# Mutations at the interface of a nanobody and a Tox-SHH protein

The target is a Tox-SHH domain-containing protein from Paenibacillus popilliae.

Target sequence: MDFTYRRLDEKENKQGNVKGGSFKEVNASKGQNEVGHHIAQNAYNKRNGISRNDGPAVLMSKYDHSMTRTFAGKGKASMRADDALRLNGRQRMAKDVWDVRKHFGRNYNEGLRQAVRYGQQVYKKIK

Starting nanobody (VHH), numbered sequentially along the chain: QVQLVESGGGLVQAGGSLRLSCAASGFTFRMASIAWYRQAPGKEREWVAAIFTDDGTTRYADSVKGRFTISRDNAKNTVYLQMNSLKPEDTAVYYCNVETMGVDLLTDEYWGQGTQVTVSA

In silico complex, binder last:
Amino acid sequence: MDFTYRRLDEKENKQGNVKGGSFKEVNASKGQNEVGHHIAQNAYNKRNGISRNDGPAVLMSKYDHSMTRTFAGKGKASMRADDALRLNGRQRMAKDVWDVRKHFGRNYNEGLRQAVRYGQQVYKKIK
Amino acid sequence: QVQLVESGGGLVQAGGSLRLSCAASGFTFRMASIAWYRQAPGKEREWVAAIFTDDGTTRYADSVKGRFTISRDNAKNTVYLQMNSLKPEDTAVYYCNVETMGVDLLTDEYWGQGTQVTVSA
């Protein structure tokens, strides 16, 4: 995977200034081929009383989202792995942040920073 | 507190080899990437290779696959870039980069000073 440039959807994306934060904000800013990617994953958030819209998320291309450790069928396996390690919300967020960085280098750093700042407040409430 | 010291650059003929070193200290080994970047005159800095400390995964830019190998000596906390079959197009300043997870879960980034690699035809 080349870390230098990713421009799958940015030609179509306007000056939507939210690249990370709540899923609600991120989803409102997405372009045609973009999605909100939850960090930590939505299944964990829901189990802890955090709605899909309130979960921390980063704006991501649909293609890159499909490569993450939590996408689709891989989500159950990563939930079980994280449960076995007894990870809390901040620790799960850290693993999911690192997953994005390992796949895509710096491409999502700004959105990840925004999502992490938001998510630290969210996960402070549930430990 | 993270310190990066690069070495091993120099002048080499096309087809030759060099081994770059990056001695790193002052970072946690829990989750970090250690990477090499390069910048040729008049060009943007470009990523070359990375190694991830949590599982040892390596990644390479297409332009160097099969010619360059990144490795790590855990005992010395040093990352190497073995560069074989060098081409004039590999001429650049090579930089070591560390990205690690900070205490606030935000990524911290550190750069070395760079080491010059010059490949003559």

All structures and binding effects described here are computed, not measured.

## Charged residues in CDR2 and CDR3

The first trial combines A50→L and D54→R in CDR2 with E109→D in CDR3, and the prediction is that binding goes down. In the starting binder, A50 grazes target F3, D54 hydrogen-bonds to target W98 and pairs with K102, and E109 forms a salt bridge with target R106. The variant cannot be placed reliably. Arginine may repel the target lysine, and the shorter aspartate may fall short of its partner, but neither effect is isolated.

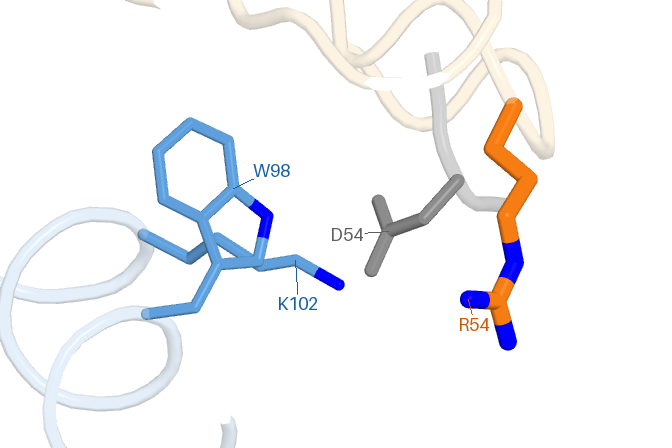
D54→R near target W98 and K102, with the variant laid onto the earlier pose, the old side chain gray, the new one orange and target residues blue. The close-ups each come from a single predicted structure, whose polar contacts are dashed; some don't hold up in repeat predictions, and the text doesn't count them.

E99→L in CDR3 leaves the nanobody a weaker predicted binder than the starting design. The glutamate forms salt bridges with target R101 and R106, which leucine cannot make. The variant's position is uncertain, but lost charge pairing is a likely cause.

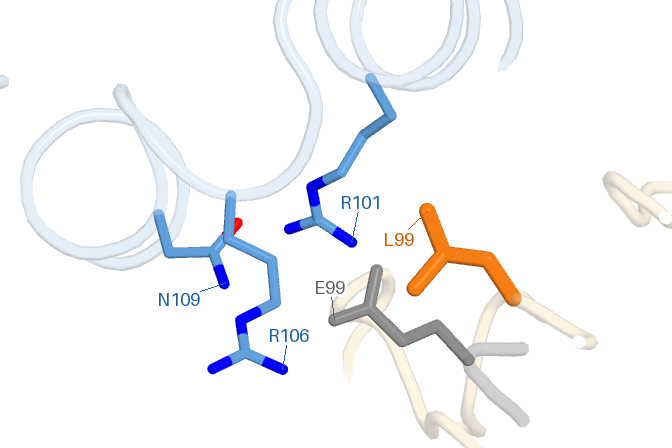
E99→L beside target R101, R106 and N109.

## The helix around target W98

With A32→S in CDR1 and T107→I in CDR3, the nanobody is predicted to perform better than the starting design, and both mutations are kept. Residue 32 only brushes target W98 in either form. Residue 107 trades a hydrogen bond to target R101 for nonpolar contact with W98, while binder M101 gains contact with target A94. Better coverage of this hydrophobic patch may explain the pair's advantage.

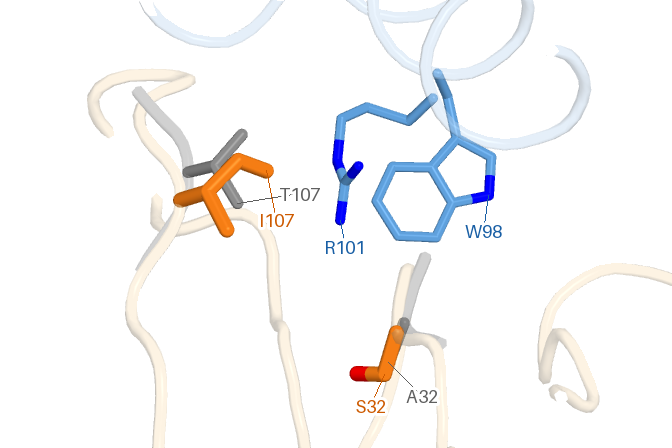
T107→I and A32→S with target W98 and R101.

For M31→F in CDR1, predicted binding is up, and the mutation is carried forward. Methionine rests against target W98 alone, whereas phenylalanine also reaches A94 and K95. The broad, rigid ring appears to cover more of the helix surface.

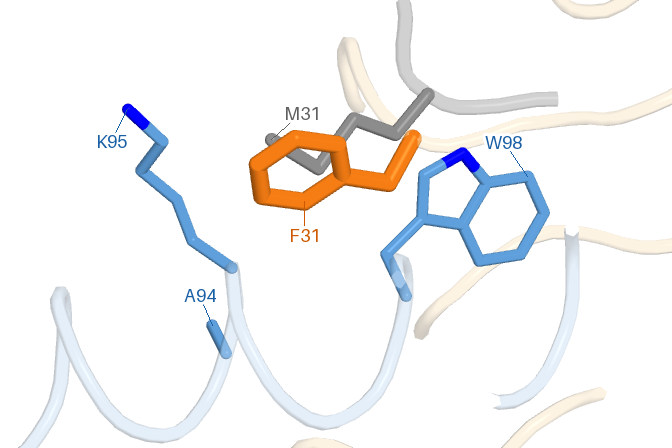
M31→F beside target A94, K95 and W98.

Together, S33→R in CDR1 and V103→P and I107→L in CDR3 make a stronger predicted binder, which becomes the best design so far. Residue 33 loosens its contact with target W98, residue 103 loses a backbone hydrogen bond to target R90, and residue 107 leaves target W98 but stays against R101.

The binder also shifts. Its L106 and D108 engage target R7, the latter through a salt bridge, and its L105 backbone hydrogen-bonds to target R101. In exchange, binder E99, D104 and L105 lose interactions with target R101, Q120 and R90, respectively. The gain may reflect the rearrangement as a whole and cannot be assigned to one mutation.

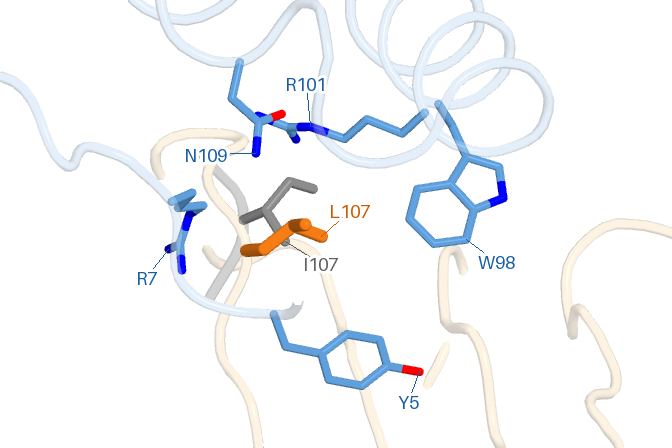
I107→L with target Y5, R7, W98, R101 and N109.

The form carrying D55→W in CDR2 and N97→D in CDR3 is predicted to perform far worse than the best design so far. Binder D55 pairs with target K102, while binder N97 has no consistent target contact. No dependable placement emerges for the variant. Replacing a salt bridge with a bulky neutral ring is a plausible cost, although the new charge at 97 may also matter.

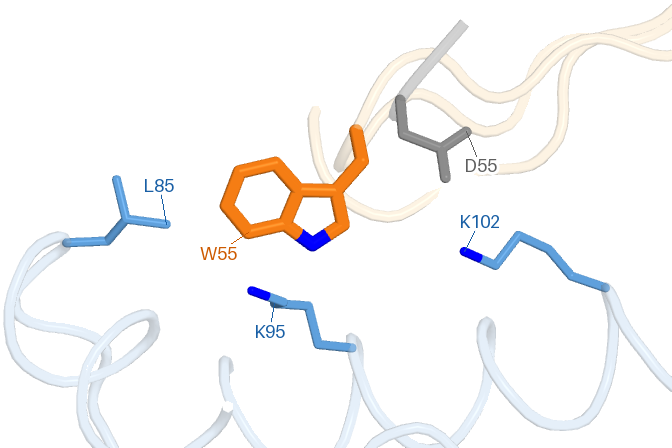
D55→W near target L85, K95 and K102.

For F31→T in CDR1 with N97→K in CDR3, predicted binding is sharply down. The small threonine retains target W98 but gives up A94 and K95, and residue 97 still has no lasting contact. The binder moves, losing D54's packing against target W98 and the contacts of L106 and D108 with target R7. Loss of the ring probably contributes, but an indirect effect of the lysine cannot be excluded.

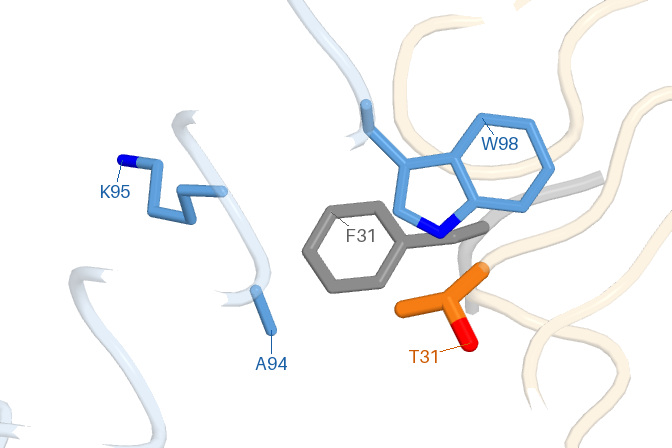
F31→T beside target A94, K95 and W98.

## Between the target's helices and its N-terminal strand

L107→F in CDR3 leaves the nanobody a stronger predicted binder and is kept. Leucine lies against target R101, whereas phenylalanine also touches L8, V97 and W98 and makes a main-chain hydrogen bond with L8. Binder E99, D104 and L105 recover their interactions with target R101, Q120 and R90, although L105 loses its backbone bond to target R101 and L106 leaves target R7. The larger ring seems to fill the space between the helix and the end of the strand.

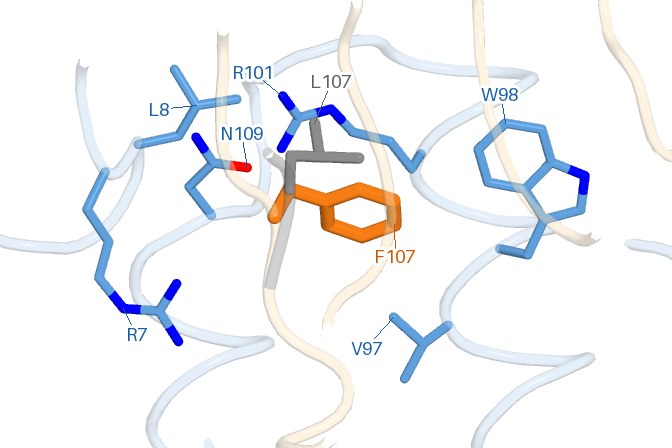
L107→F among target R7, L8, V97, W98, R101 and N109.

Against the target, the S32→I form is predicted to perform far worse than the best design so far. Both side chains at this CDR1 position merely skim target W98. Elsewhere, binder F31, D54 and E99 lose packing against target A94, W98 and L8, respectively, while binder V2 and Y110 pick up target F3. The bulkier residue may disturb how CDR1 and neighboring loops sit.

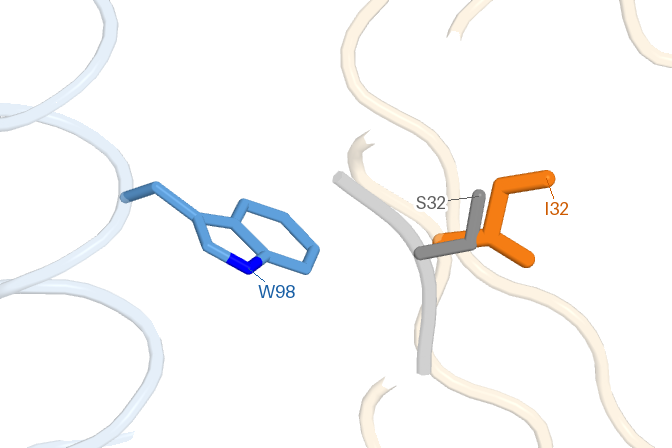
S32→I near target W98.

For F52→Y and R59→Y in CDR2 with L106→M in CDR3, computed binding is down. Residue 52 keeps its contacts with target W98 and K102, and residue 59 loses a marginal one with K102. Residue 106 exchanges target D9 for L112 while retaining R113 and V116. Binder D104 also loses its backbone hydrogen bond to target Q120, which may contribute, but the mutation responsible is unclear.

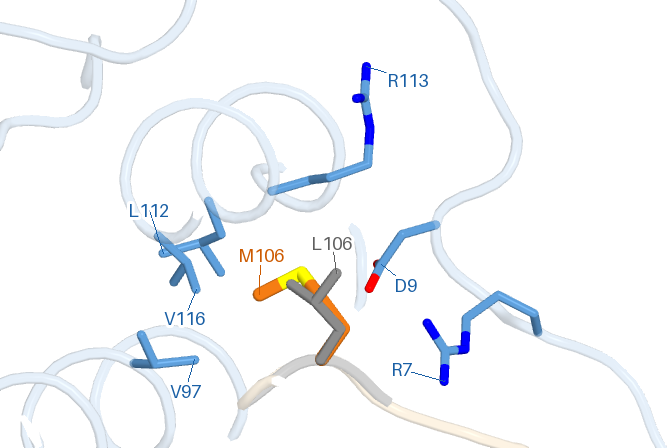
L106→M with target R7, D9, V97, L112, R113 and V116.

F107→I in CDR3 yields a weaker predicted binder. Isoleucine still meets target W98 and R101, but loses V97 and both the packing and the backbone bond with L8. This supports the inference that the site favors a broad ring over a smaller aliphatic side chain.

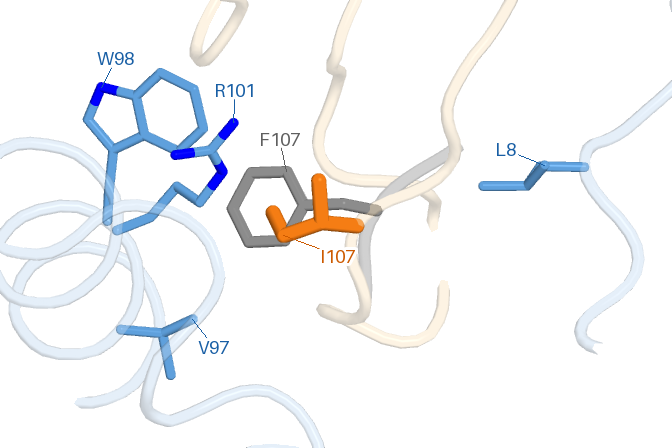
F107→I among target L8, V97, W98 and R101.

The Y110→F form, altered at the end of CDR3, is predicted to perform on a par with the best design so far, and tyrosine stays. Either ring lies against target Y5, suggesting that the hydroxyl adds little.

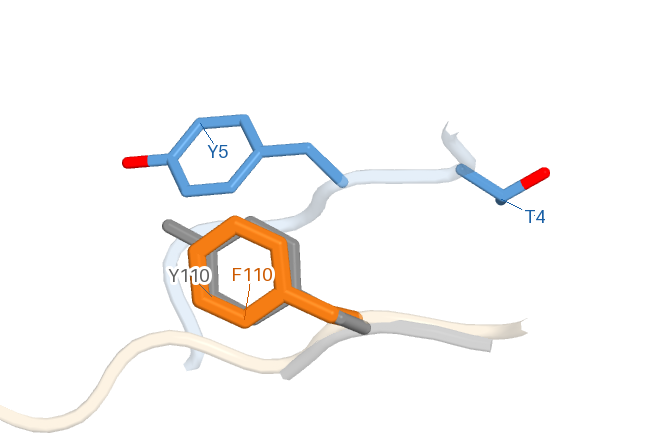
Y110→F beside target T4 and Y5.

## The middle of CDR3 and neighboring CDR1

For D104→Q in CDR3, predicted binding is down. Aspartate forms a salt bridge with target R7 and a backbone hydrogen bond to Q120, whereas neutral glutamine only grazes R90, V116 and Q120. Binder L106 and F107 lose packing against target V116 and L8, and framework W111 loses its backbone bond to target T4. The charge pair may therefore help hold a longer stretch of the binder in place.

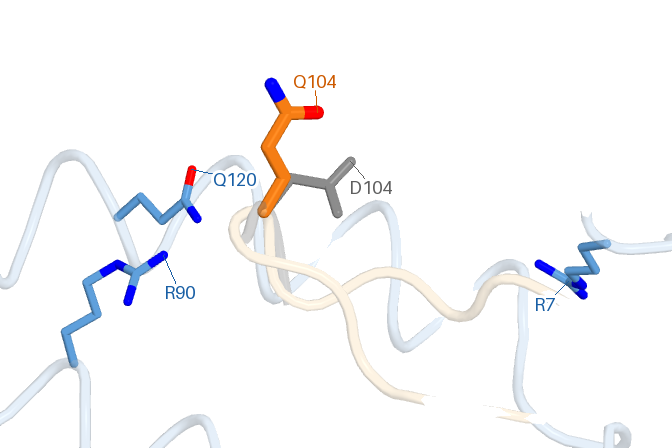
D104→Q with target R7, R90 and Q120.

S32→R in CDR1 with L105→F in CDR3 leaves the nanobody a far weaker predicted binder. Leucine nestles among target R90, M93, A94 and V116, but phenylalanine finds no stable contact, and the binder shifts. Binder R32 and R33 now lean on target W98, while binder D54 loses its hold on that ring and E99 leaves target L8. Binder R33 also comes close to the positive charges of target R101 and R106. A poor fit at 105, crowding at 32 and repulsion could each contribute.

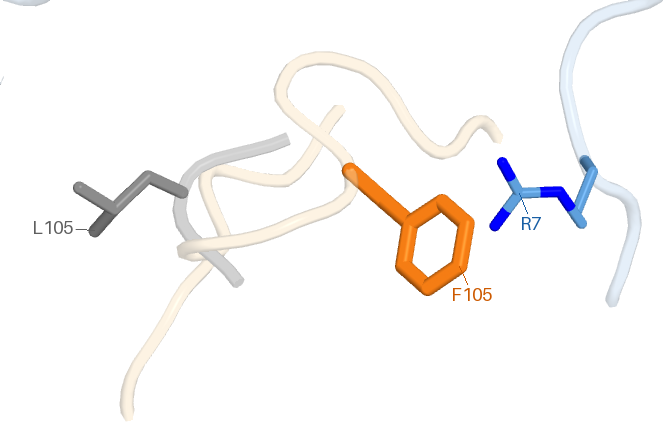
L105→F with target R7, the old binder laid onto the new pose.

With S32→L and R33→Y in CDR1, the nanobody is expected to perform far worse than the best design so far. Both original residues make only glancing contact with target W98, and the variant has no reliable placement, so contacts do not explain the loss. It is consistent with the other enlargements of residue 32, though the tyrosine may share responsibility.

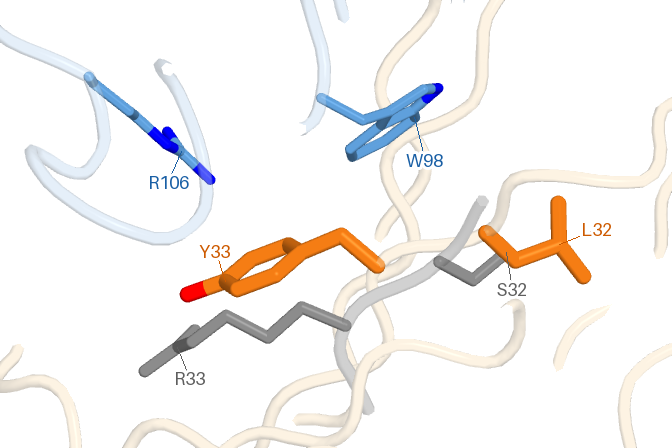
R33→Y and S32→L near target W98 and R106.

For P103→D in CDR3, predicted binding is about flat, and proline stays. At this stage, either residue hydrogen-bonds to target R90 through its backbone, which may be why this exchange matters little. A new contact between binder Q113 and target M1 brings no evident benefit.

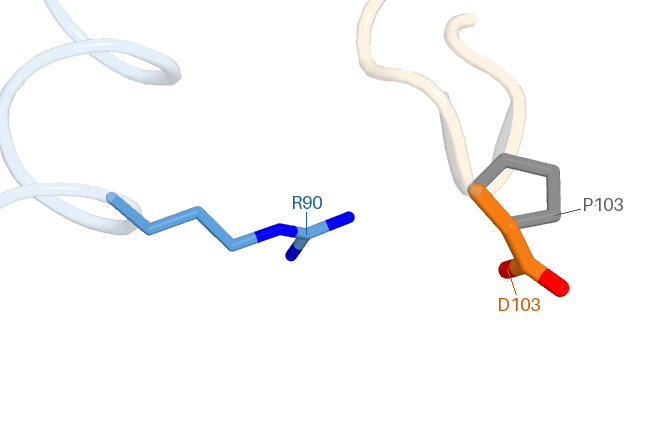
P103→D beside target R90.

## The whole interface

The best design overall carries M31→F, A32→S, S33→R, V103→P and T107→F. It is predicted to bind far better than the starting nanobody, and its interface is modeled with confidence.

Final sequence: QVQLVESGGGLVQAGGSLRLSCAASGFTFRFSRIAWYRQAPGKEREWVAAIFTDDGTTRYADSVKGRFTISRDNAKNTVYLQMNSLKPEDTAVYYCNVETMGPDLLFDEYWGQGTQVTVSA

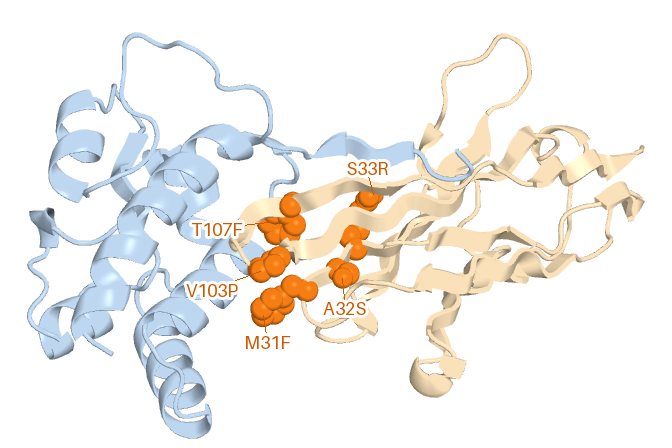
The final complex, with the target pale blue, the binder pale orange and side chains that differ from the start as orange spheres.

The predictions favor a hydrophobic center over target A94, V97 and W98. Phenylalanines at binder positions 31 and 107 have the clearest support, each from single mutations. Binder F52 and M101 add to this patch, and leucines at 105 and 106 extend it toward target V116.

Around that center, the predictions favor acidic side chains facing the target's basic residues: binder D54 and D55 at target K102, E99 at target R101 and R106, D104 and D108 at target R7, and E109 at target R6 and R106. Of these, only E99 and D104 are tested individually. Backbone hydrogen bonds from binder 107, 109 and 111 run along target L8, R6 and T4. Binder position 110 accepts tyrosine or phenylalanine, and 103 accepts proline or aspartate.

The predictions argue against neutralizing binder 99 or 104, replacing the rings at 31 and 107 with smaller side chains, and adding bulk at 32. More tentatively, since the evidence comes from combined mutations, they also disfavor removing the CDR2 aspartates, charging position 97 or placing a ring at 105.